Substitutions in an antibody Fv directed against a DUF559 domain-containing protein from Eubacteriales

Target sequence: MTQDKIRQMLEELEIPFRYHHFSQKEMEDIPLPIAVWIIPGTENFHADGQTYHRIRKLEIELYTDDKDWELEEKLENILTKHGIAWEQTASEWLQSEKMWESLYEMEV

Starting Fv, with its VH and VL chains each numbered sequentially: VH: QVQLVQSGAEVKKTGSSVKVSCKASGYTFNDGVIHWVRQAPGQALEWMGHFDVAQSRAKYNDKFKGRVTLTVDRSMSTAYMELSSLRSEDTAMYYCKTAYKRSSYWGQGTMVTVSS VL: DIVMTQSPDSLAVSLGERATINCKSSQSVYLSVFLGDALTWYQQKPGQPPKLLIYWASNRASGVPDRFSGSGSGTDFTLTISSLQAEDVAVYYCQNSSVNHRTFGQGTKVEIK

A model of the two together, with the target as the first chain:
């Protein structure tokens, strides 16, 4: 998937989302829930000494006031609709930040 | 130009309710967040809660849990704060506020006076 | 809740001199997803609603004069007015503007000496 297609897909979630982090310049009134997406790297498919295909790793981080089963299901359904095999790798309370974090990993 | 205009001052008896309106203009209300903040005479500011208009979600300061209800009318670009079971300690100036483009915009305030 | 404690409660400063207001939070207000401290400063003049001065500890809001600056991190924050003007007479509030509870300090009244 291209970056533009990932962005269009995440727009379906209907919450604020940004690449990697939120800019401090825009933050004064961005309440939870929010999301962050990260492309940490790509995997290549190689044949005959050439790179034929790139598989992008995608991480999505949801931040909510408390565990939000409905929002998590919404994201999971969006990913499944786009043919993406996702895995929730963590869902936990961040005591120092007083918010819930749900982490997703996938290949796109 | 961003503007928040609040309803007029109110005098209420203990045990009753008050509903303050906040009409917004000059920005996209449906994408914004409205906060409610109060200030008793001579006291510090106190955050009551917010309403995220885009997500239709309210969040409340636990101090007011069960007594504050935040709503909006999207068609009129108006936010409402209702405080029930009024006490004399609820006598305060009530403000709505929003943020837009690295600035904060506040309503003019609504004085609510609660007496026995 | 995160308690915000300001010091001093009041401050008298001569025109053109530096005014310094401190704000301490009972716990960190750092938010990793924003790479910053969710600490906001407001100015409130008598009979007026508050006015935003500083957000994210050190960013000046639109239209705020350069003499206002914010600094600090973690739990200890400072608002500095480098050269006090007559129009700066007001009450100043810090606020924890983190996502769960937006608590204010008790305020610091700044007056001309």
């Amino acid at each position: 998937m291209t970056q533009d297609k990932i962005r269009q897909m995440l727009e379906e979630l209907e919450i604020p989302f940004r690449y990697h982090h939120f800019s401090q310049k825009e933050m004064e009134d961005i309440p939870l829930p929010i999301a962050v997406w990260i492309i940490p790297g790509t995997e290549n498919f190689h044949a005959d000494g050439q790179t034929y295909h790139r598989i992008r790793k995608l991480e999505i981080e949801l931040y909510t006031d408390d565990k939000d089963w409905e929002l998590e299901e919404k994201l999971e359904n969006i990913l499944t609709k786009h043919g993406i095999a996702w895995e929730q790798t963590a869902s936990e309370w961040l005591q120092s930040e007083k918010m819930w974090e749900s982490l997703y990993e996938m290949e796109v | 130009q961003v503007q928040l205009v609040q309803s007029g001052a109110e005098v209420k008896k203990t045990g009753s309710s008050v509903k303050v309106s906040c009409k917004a203009s000059g920005y996209t209300f449906n994408d914004g967040v409205i906060h409610w903040v109060r200030q008793a005479p001579g006291q510090a500011l106190e955050w009551m809660g917010h309403f995220d208009v885009a997500q239709s979600r309210a969040k409340y300061n636990d101090k007011f849990k069960g007594r504050v209800t935040l709503t909006v009318d999207r068609s009129m670009s108006t936010a409402y704060m209702e405080l029930s079971s009024l006490r004399s300690e609820d006598t305060a100036m009530y403000y709505c506020k929003t943020a837009y483009k690295r600035s904060s915009y506040w309503g003019q305030g609504t004085m609510v006076t609660v007496s026995s | 809740d995160i308690v915000m404690t300001q010091s001093p409660d009041s401050l008298a400063v001569s025109l053109g001199e530096r005014a310094t207001i401190n704000c301490k939070s009972s716990q960190s207000v750092y938010l990793s997803v924003f790479l910053g401290d969710a600490l906001t400063w407001y100015q409130q003049k008598p009979g007026q609603p508050p006015k935003l001065l500083i957000y994210w500890a050190s960013n000046r809001a639109s239209g705020v004069p350069d003499r206002f600056s914010g600094s600090g991190s973690g739990t200890d924050f400072t608002l500095t007015i480098s050269s006090l003007q007559a129009e700066d007479v007001a009450v100043y509030y810090c606020q924890n503007s983190s996502v769960n509870h937006r608590t204010f300090g008790q305020g610091t009244k700044v007056e001309i000496k």

All complexes were modelled, and the binding outcomes drawn from them are predictions rather than measurements.

1. Versus the starting design, which was the first parent, VH K97V, S103K and S104Y were predicted to bind far worse. All three original CDR-H3 residues had only grazed target E28, and the variant could not be placed reliably on the target. Such marginal contacts did not explain so large a loss.

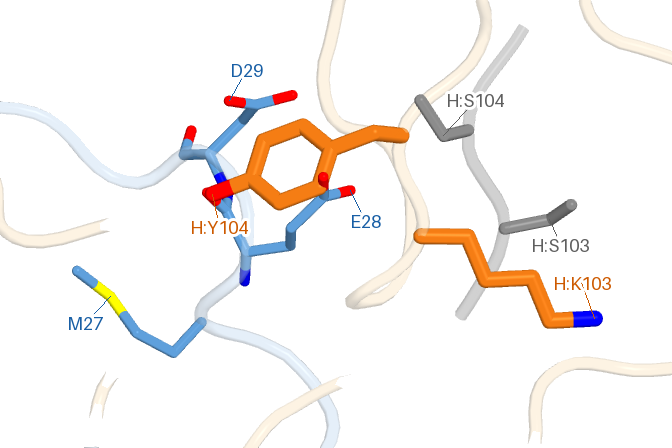
VH S103K and S104Y are overlaid on the parent's pose near target M27, E28 and D29, with old side chains gray, new ones orange and target residues blue. Throughout, dashed lines are the polar contacts of just the one model drawn; only those that persist from model to model count as bonds in the text.

2. With VL Y30S, F34I and N100L, binding was expected to fall sharply, and no dependable pose emerged. VL Y30 had scarcely reached target E97, but VL F34 had packed against F22 and I34, and VL N100 had hydrogen-bonded to the K98 backbone. Losing the ring or the amide may have mattered.

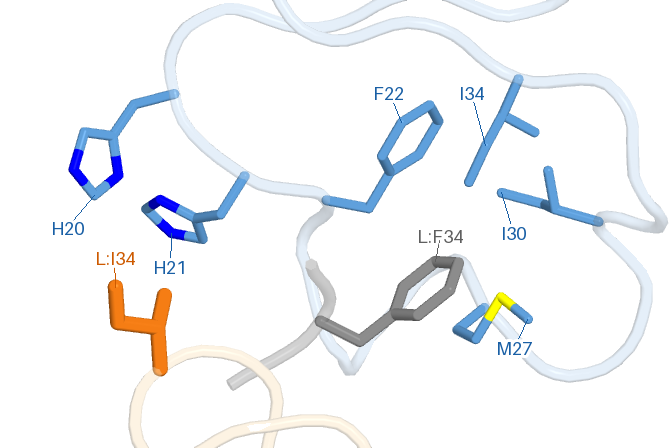
VL F34I is overlaid on the parent's pose near target F22, I30 and I34.

3. With VH R57S and VL Y30R and S32I, the modelled binder held the target much less firmly and lacked a credible pose. VH R57 had lain against target P33 and paired with D68, while VL S32 had hydrogen-bonded to E97, which VL Y30 only brushed. Isoleucine cannot replace a hydroxyl donor, although the blame could not be apportioned.

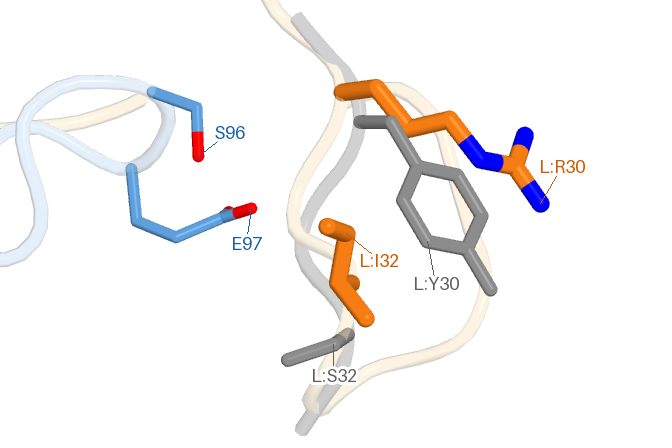
VL S32I and Y30R are shown with target S96 and E97.

4. VH S104E and VL F34R were expected to lower affinity greatly. The complex was again too uncertain to interpret. Glutamate plausibly introduced repulsion near target E28, while arginine put a charge where a ring had met the hydrophobic F22 and I34.

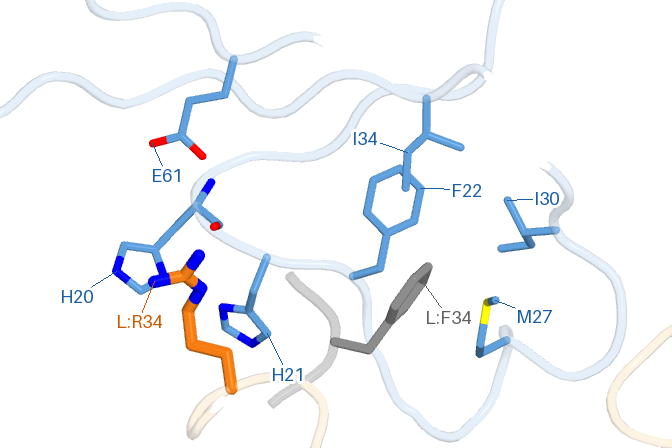
VL F34R is overlaid on the parent's pose near target F22, I34 and E61.

5. The VH Q55R and A99N variant was computed to bind more favorably and became the parent. In CDR-H2, glutamine had hardly touched the target, whereas arginine packed on P16 and P33 and hydrogen-bonded to the backbone of P31 and P33. Its long, donor-rich side chain suits the carbonyls of a proline-rich loop. In CDR-H3, VH N99 exchanged alanine's contact with target E28 for packing on M27 and D29 and a hydrogen bond to D29. Either substitution could have driven the gain.

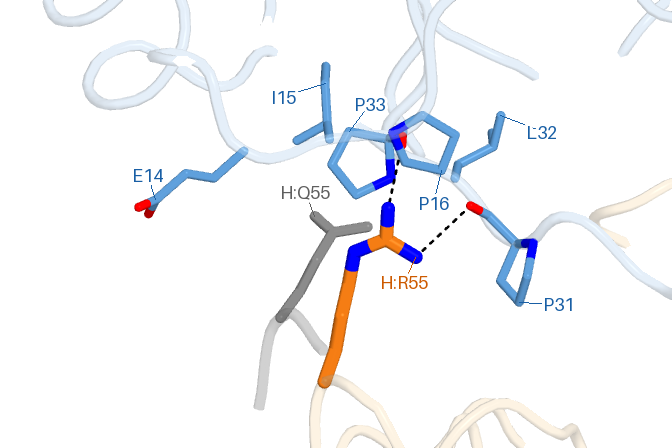
VH Q55R is shown with target P16, P31 and P33.

6. Relative to the new parent, VH R102D and S103Q were predicted to bind worse. The old CDR-H3 side chains had skimmed the target's K25–M27 stretch, and neither replacement kept a stable contact. Aspartate may have been disfavored beside this acidic loop, and VH R57 also lost its salt bridge to target D65.

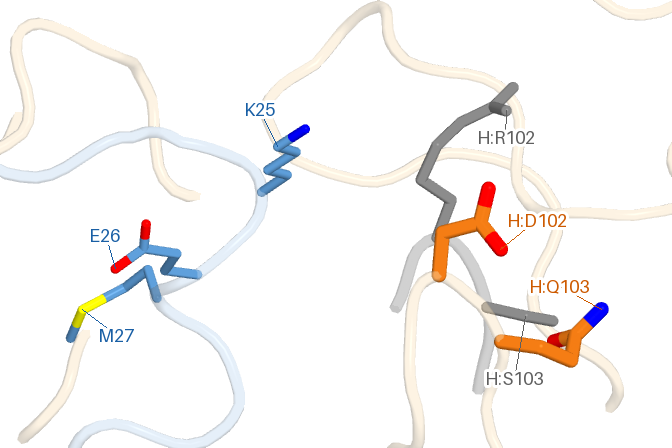
VH R102D and S103Q are shown with target K25, E26 and M27.

7. Once VH N99D and VL L35T and T40Q were introduced, binding was expected to decrease. VL T35 preserved leucine's contacts with target H21 and Q24, and VL Q40 added packing on M27. VH D99, however, replaced a hydrogen bond to target D29 with two neighboring negative charges, the likeliest source of the loss.

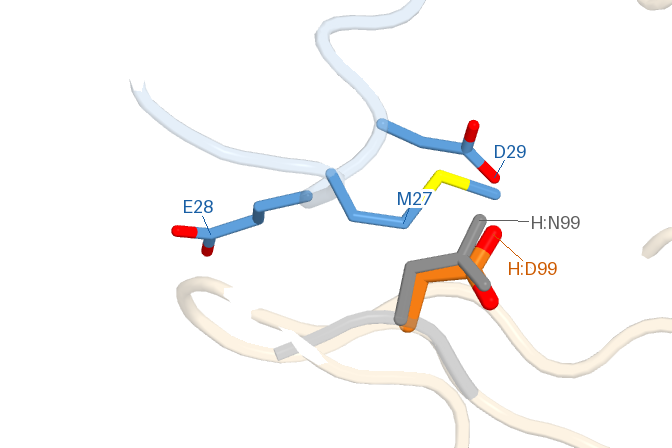
VH N99D is shown with target M27, E28 and D29.

8. With VL S32K, S98G and V99I, the modelled binder held the target more firmly, and all three were carried forward. In CDR-L1, VL K32 gave up serine's hydrogen bonds to target E97 and formed a salt bridge with E101 on a strand. In CDR-L3, VL I99 packed on target L32 as valine had, and position 98 made no lasting contact either way. The new charge pair was a plausible cause, as was another that appeared between VH D62 and target K98.

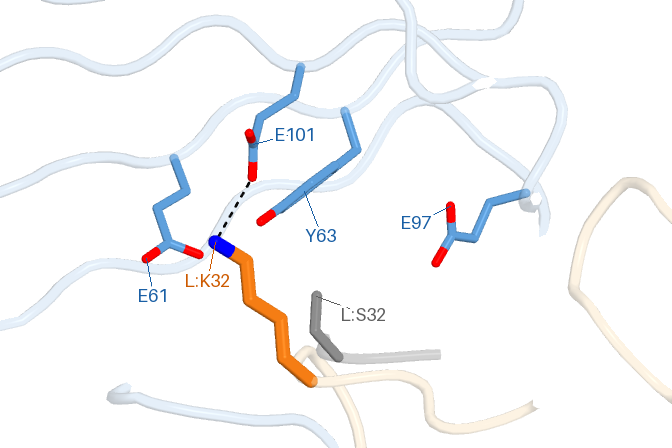
VL S32K is shown with target E61, E97 and E101.

9. VH K101R and VL K32R and V33I were expected to leave affinity about the same, and the parent was retained. VL R32 paired with target E61 instead of E101 and hydrogen-bonded to the H20 backbone, suggesting that either cation could serve this acidic patch. VL I33 kept valine's backbone bond to F22 and packing on V36 and Y63. VH R101 kept a backbone-to-backbone bond with target M27, which needs no particular side chain.

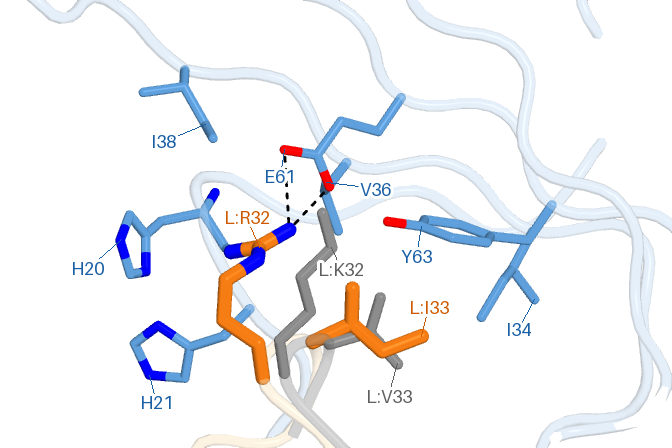
VL V33I and K32R are shown with target H20, V36, E61 and Y63.

10. The variant with VH K59I and VL V33L and I99V was predicted to bind less favorably than the parent. VL L33 still touched target Y63 but traded V36 for I34 and M99, so the site may prefer the β-branched shape of valine or isoleucine. VH I59 set a nonpolar group against target D65, which lysine had barely reached. VL V99 gained contacts with M99 and E97, yet the variant still fell short.

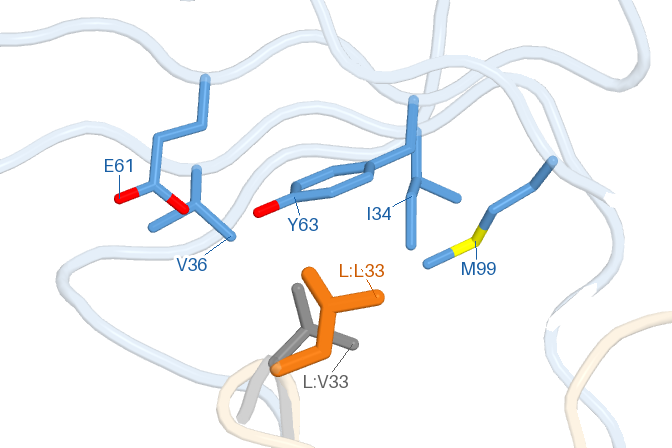
VL V33L is shown with target I34, V36, Y63 and M99.

11. Versus the parent, VH A58P with VL F34Y and R102K was predicted to bind better, and this variant became the parent. VL Y34 kept the packing on target F22 and the backbone bond to Q24, while shifting from I30 to the polar S23, a reasonable neighbor for a hydroxyl. VH position 58 had no persistent contact before or after, and VL K102 lost arginine's salt bridge to target D29. Packing increased elsewhere, including VH H50 on target P31, but no single substitution could be credited.

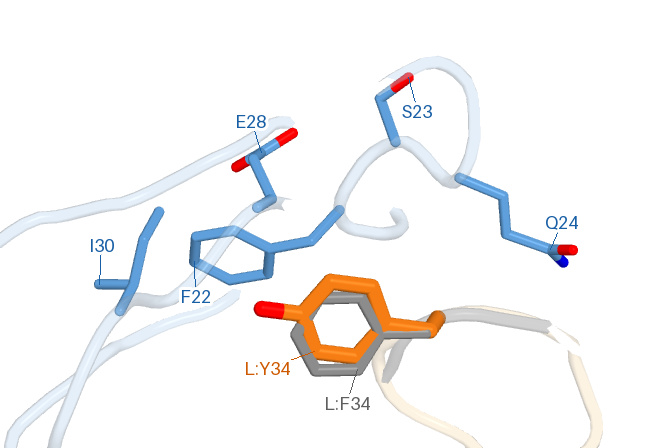
VL F34Y is shown with target F22, S23, Q24 and I30.

12. With VH R102Y and VL Y34F and L35P, binding was expected to drop. VL F34 moved back from target S23 to I30 and lost its backbone bond to Q24, while VL P35 retained H21 and Q24 but left H20. VH Y102 still packed on target E26, though without a complementary charge. VL K32 also lost a salt bridge to E61, so several small losses may have accumulated.

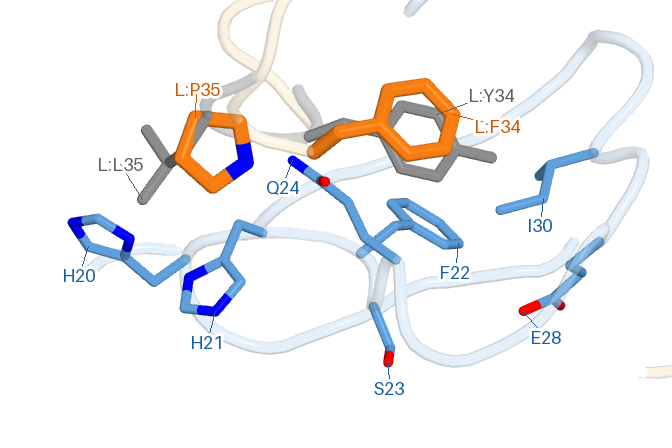
VL Y34F and L35P are shown with target H20, H21, F22, S23 and Q24.

13. With VL Y34S and G36Y, the modelled binder held the target less firmly. Serine barely reached target F22 and no longer made the backbone bond to Q24. VL Y36 only grazed I30, as glycine had grazed Q24. The new ring apparently did not make up for the one removed two positions earlier.

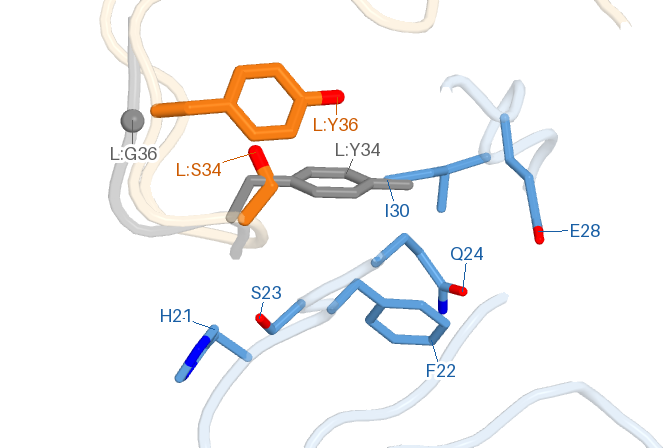
VL Y34S and G36Y are shown with target F22, S23, Q24 and I30.

14. VL L31Y and G36D were expected to lower affinity. VL Y31 packed on target E97 just as leucine had, and VL D36 found no stable partner. Both VL Y34 and L35, however, lost their backbone bonds to target Q24. Glycine may have allowed a CDR-L1 conformation that larger residues disturbed, consistent with the preceding variant.

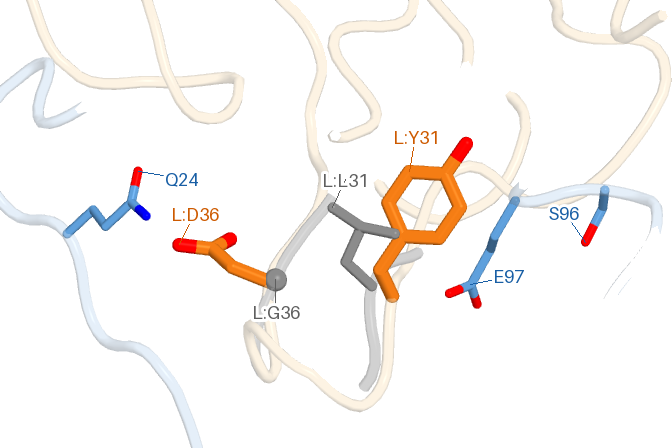
VL L31Y and G36D are shown with target Q24, S96 and E97.

15. The variant with VH R55L and N99S and VL Y34F was computed to bind less favorably than the parent. Leucine could not reproduce arginine's hydrogen bonds to the target's P31 and P33 backbone, and the shorter serine lost asparagine's bond to D29. VL F34 kept F22 and Q24 but not S23. The two VH substitutions removed more interactions and probably weighed more.

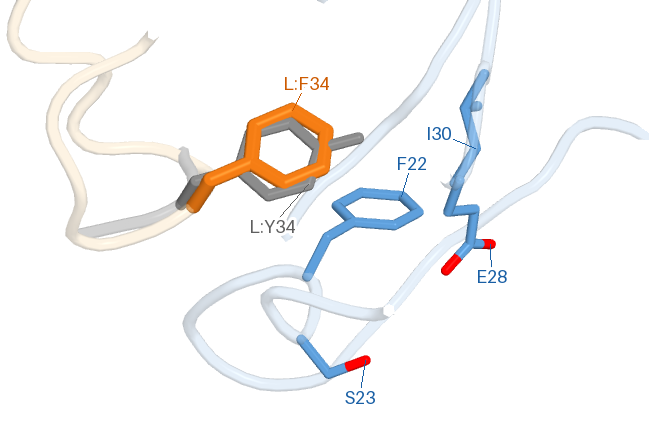
VL Y34F is shown with target F22, S23 and I30.

16. Compared with the parent, VH R55Y and VL W56H were predicted to bind worse. VH Y55 packed on target P16 and P31 but made neither backbone hydrogen bond. In CDR-L2, VL H56 kept tryptophan's packing on Q24 and added packing and a hydrogen bond at M27. Although VH K101 also lost its bond to M27, the result again suggested that packing could not replace arginine's donors at VH 55.

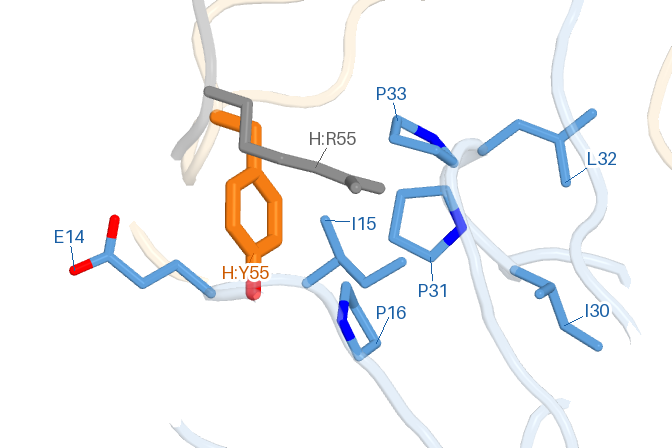
VH R55Y is shown with target P16, P31 and P33.

17. Once VH H35R and N99G and VL L35Q were introduced, binding was expected to stay roughly level, and the parent was kept. VH G99 lost asparagine's hold on target M27 and D29 but bonded to E28 through its backbone. In CDR-H1, VH R35 replaced histidine's hydrogen bond to D29 with salt bridges to both E28 and D29, possibly compensating. VL Q35 lost packing on target H20 but gained a hydrogen bond to H21.

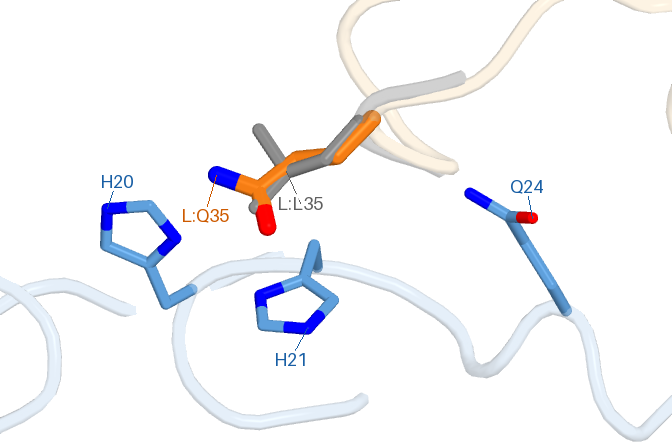
VL L35Q is shown with target H20, H21 and Q24.

18. With VH R57S and R102K, the modelled binder held the target about as firmly, and the parent remained. VH K102 packed on target E26 as arginine had, preserving the charge. VH S57 lost the salt bridge to D65, which therefore seemed dispensable here and cast doubt on R57S as the cause of the loss in variant 3.

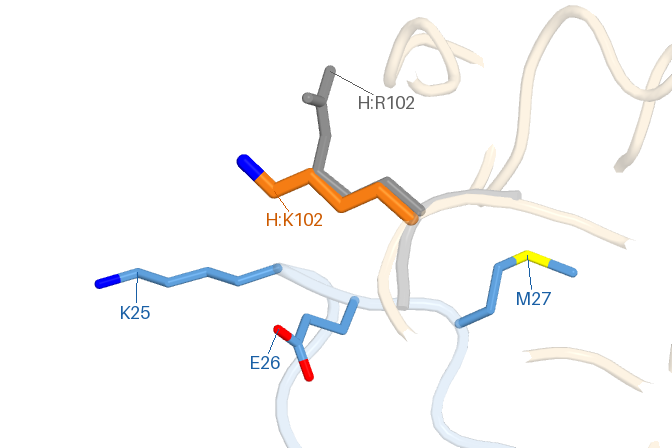
VH R102K is shown with target K25, E26 and M27.

The best design was variant 11, which carried VH Q55R, A58P and A99N and VL S32K, F34Y, S98G, V99I and R102K. It had a confidently modelled interface and was predicted to bind far better than the starting Fv.

Final sequence: VH: QVQLVQSGAEVKKTGSSVKVSCKASGYTFNDGVIHWVRQAPGQALEWMGHFDVARSRPKYNDKFKGRVTLTVDRSMSTAYMELSSLRSEDTAMYYCKTNYKRSSYWGQGTMVTVSS VL: DIVMTQSPDSLAVSLGERATINCKSSQSVYLKVYLGDALTWYQQKPGQPPKLLIYWASNRASGVPDRFSGSGSGTDFTLTISSLQAEDVAVYYCQNSGINHKTFGQGTKVEIK

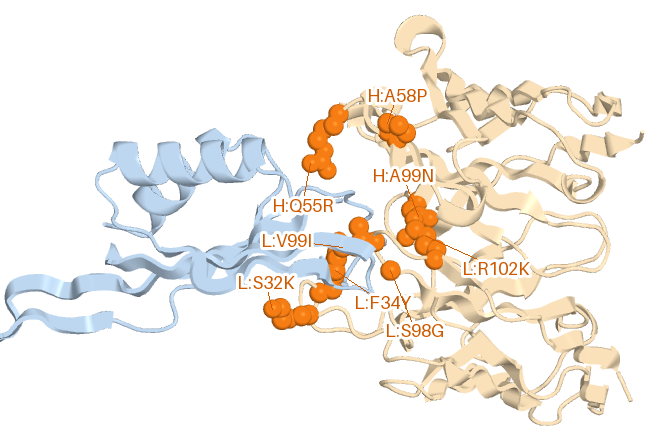
The final complex is shown with the target pale blue, the binder pale orange and side chains differing from the start as orange spheres.

The modelled interface centered on the target's H20–P33 stretch and the neighboring strands, although substitutions were always made in groups and individual preferences remained inferences. In VH, the predictions favored arginine at 55 to bond with the P31 and P33 backbone, and hydrogen-bond donors facing D29, either H35 with N99 or R35 with G99. A cation at VH 102, beside target E26, was also favored. In VL, they favored lysine or arginine at 32 for target E61 and E101, valine or isoleucine at 33 against V36 and Y63, and an aromatic ring at 34 against F22, possibly best as tyrosine. Glycine at VL 36 appeared to help preserve the backbone bonds from CDR-L1 to target Q24.

The predictions argued against acidic side chains near the target's E26–D29 segment, leucine or tyrosine at VH 55, loss of the ring at VL 34, and added bulk at VL 36.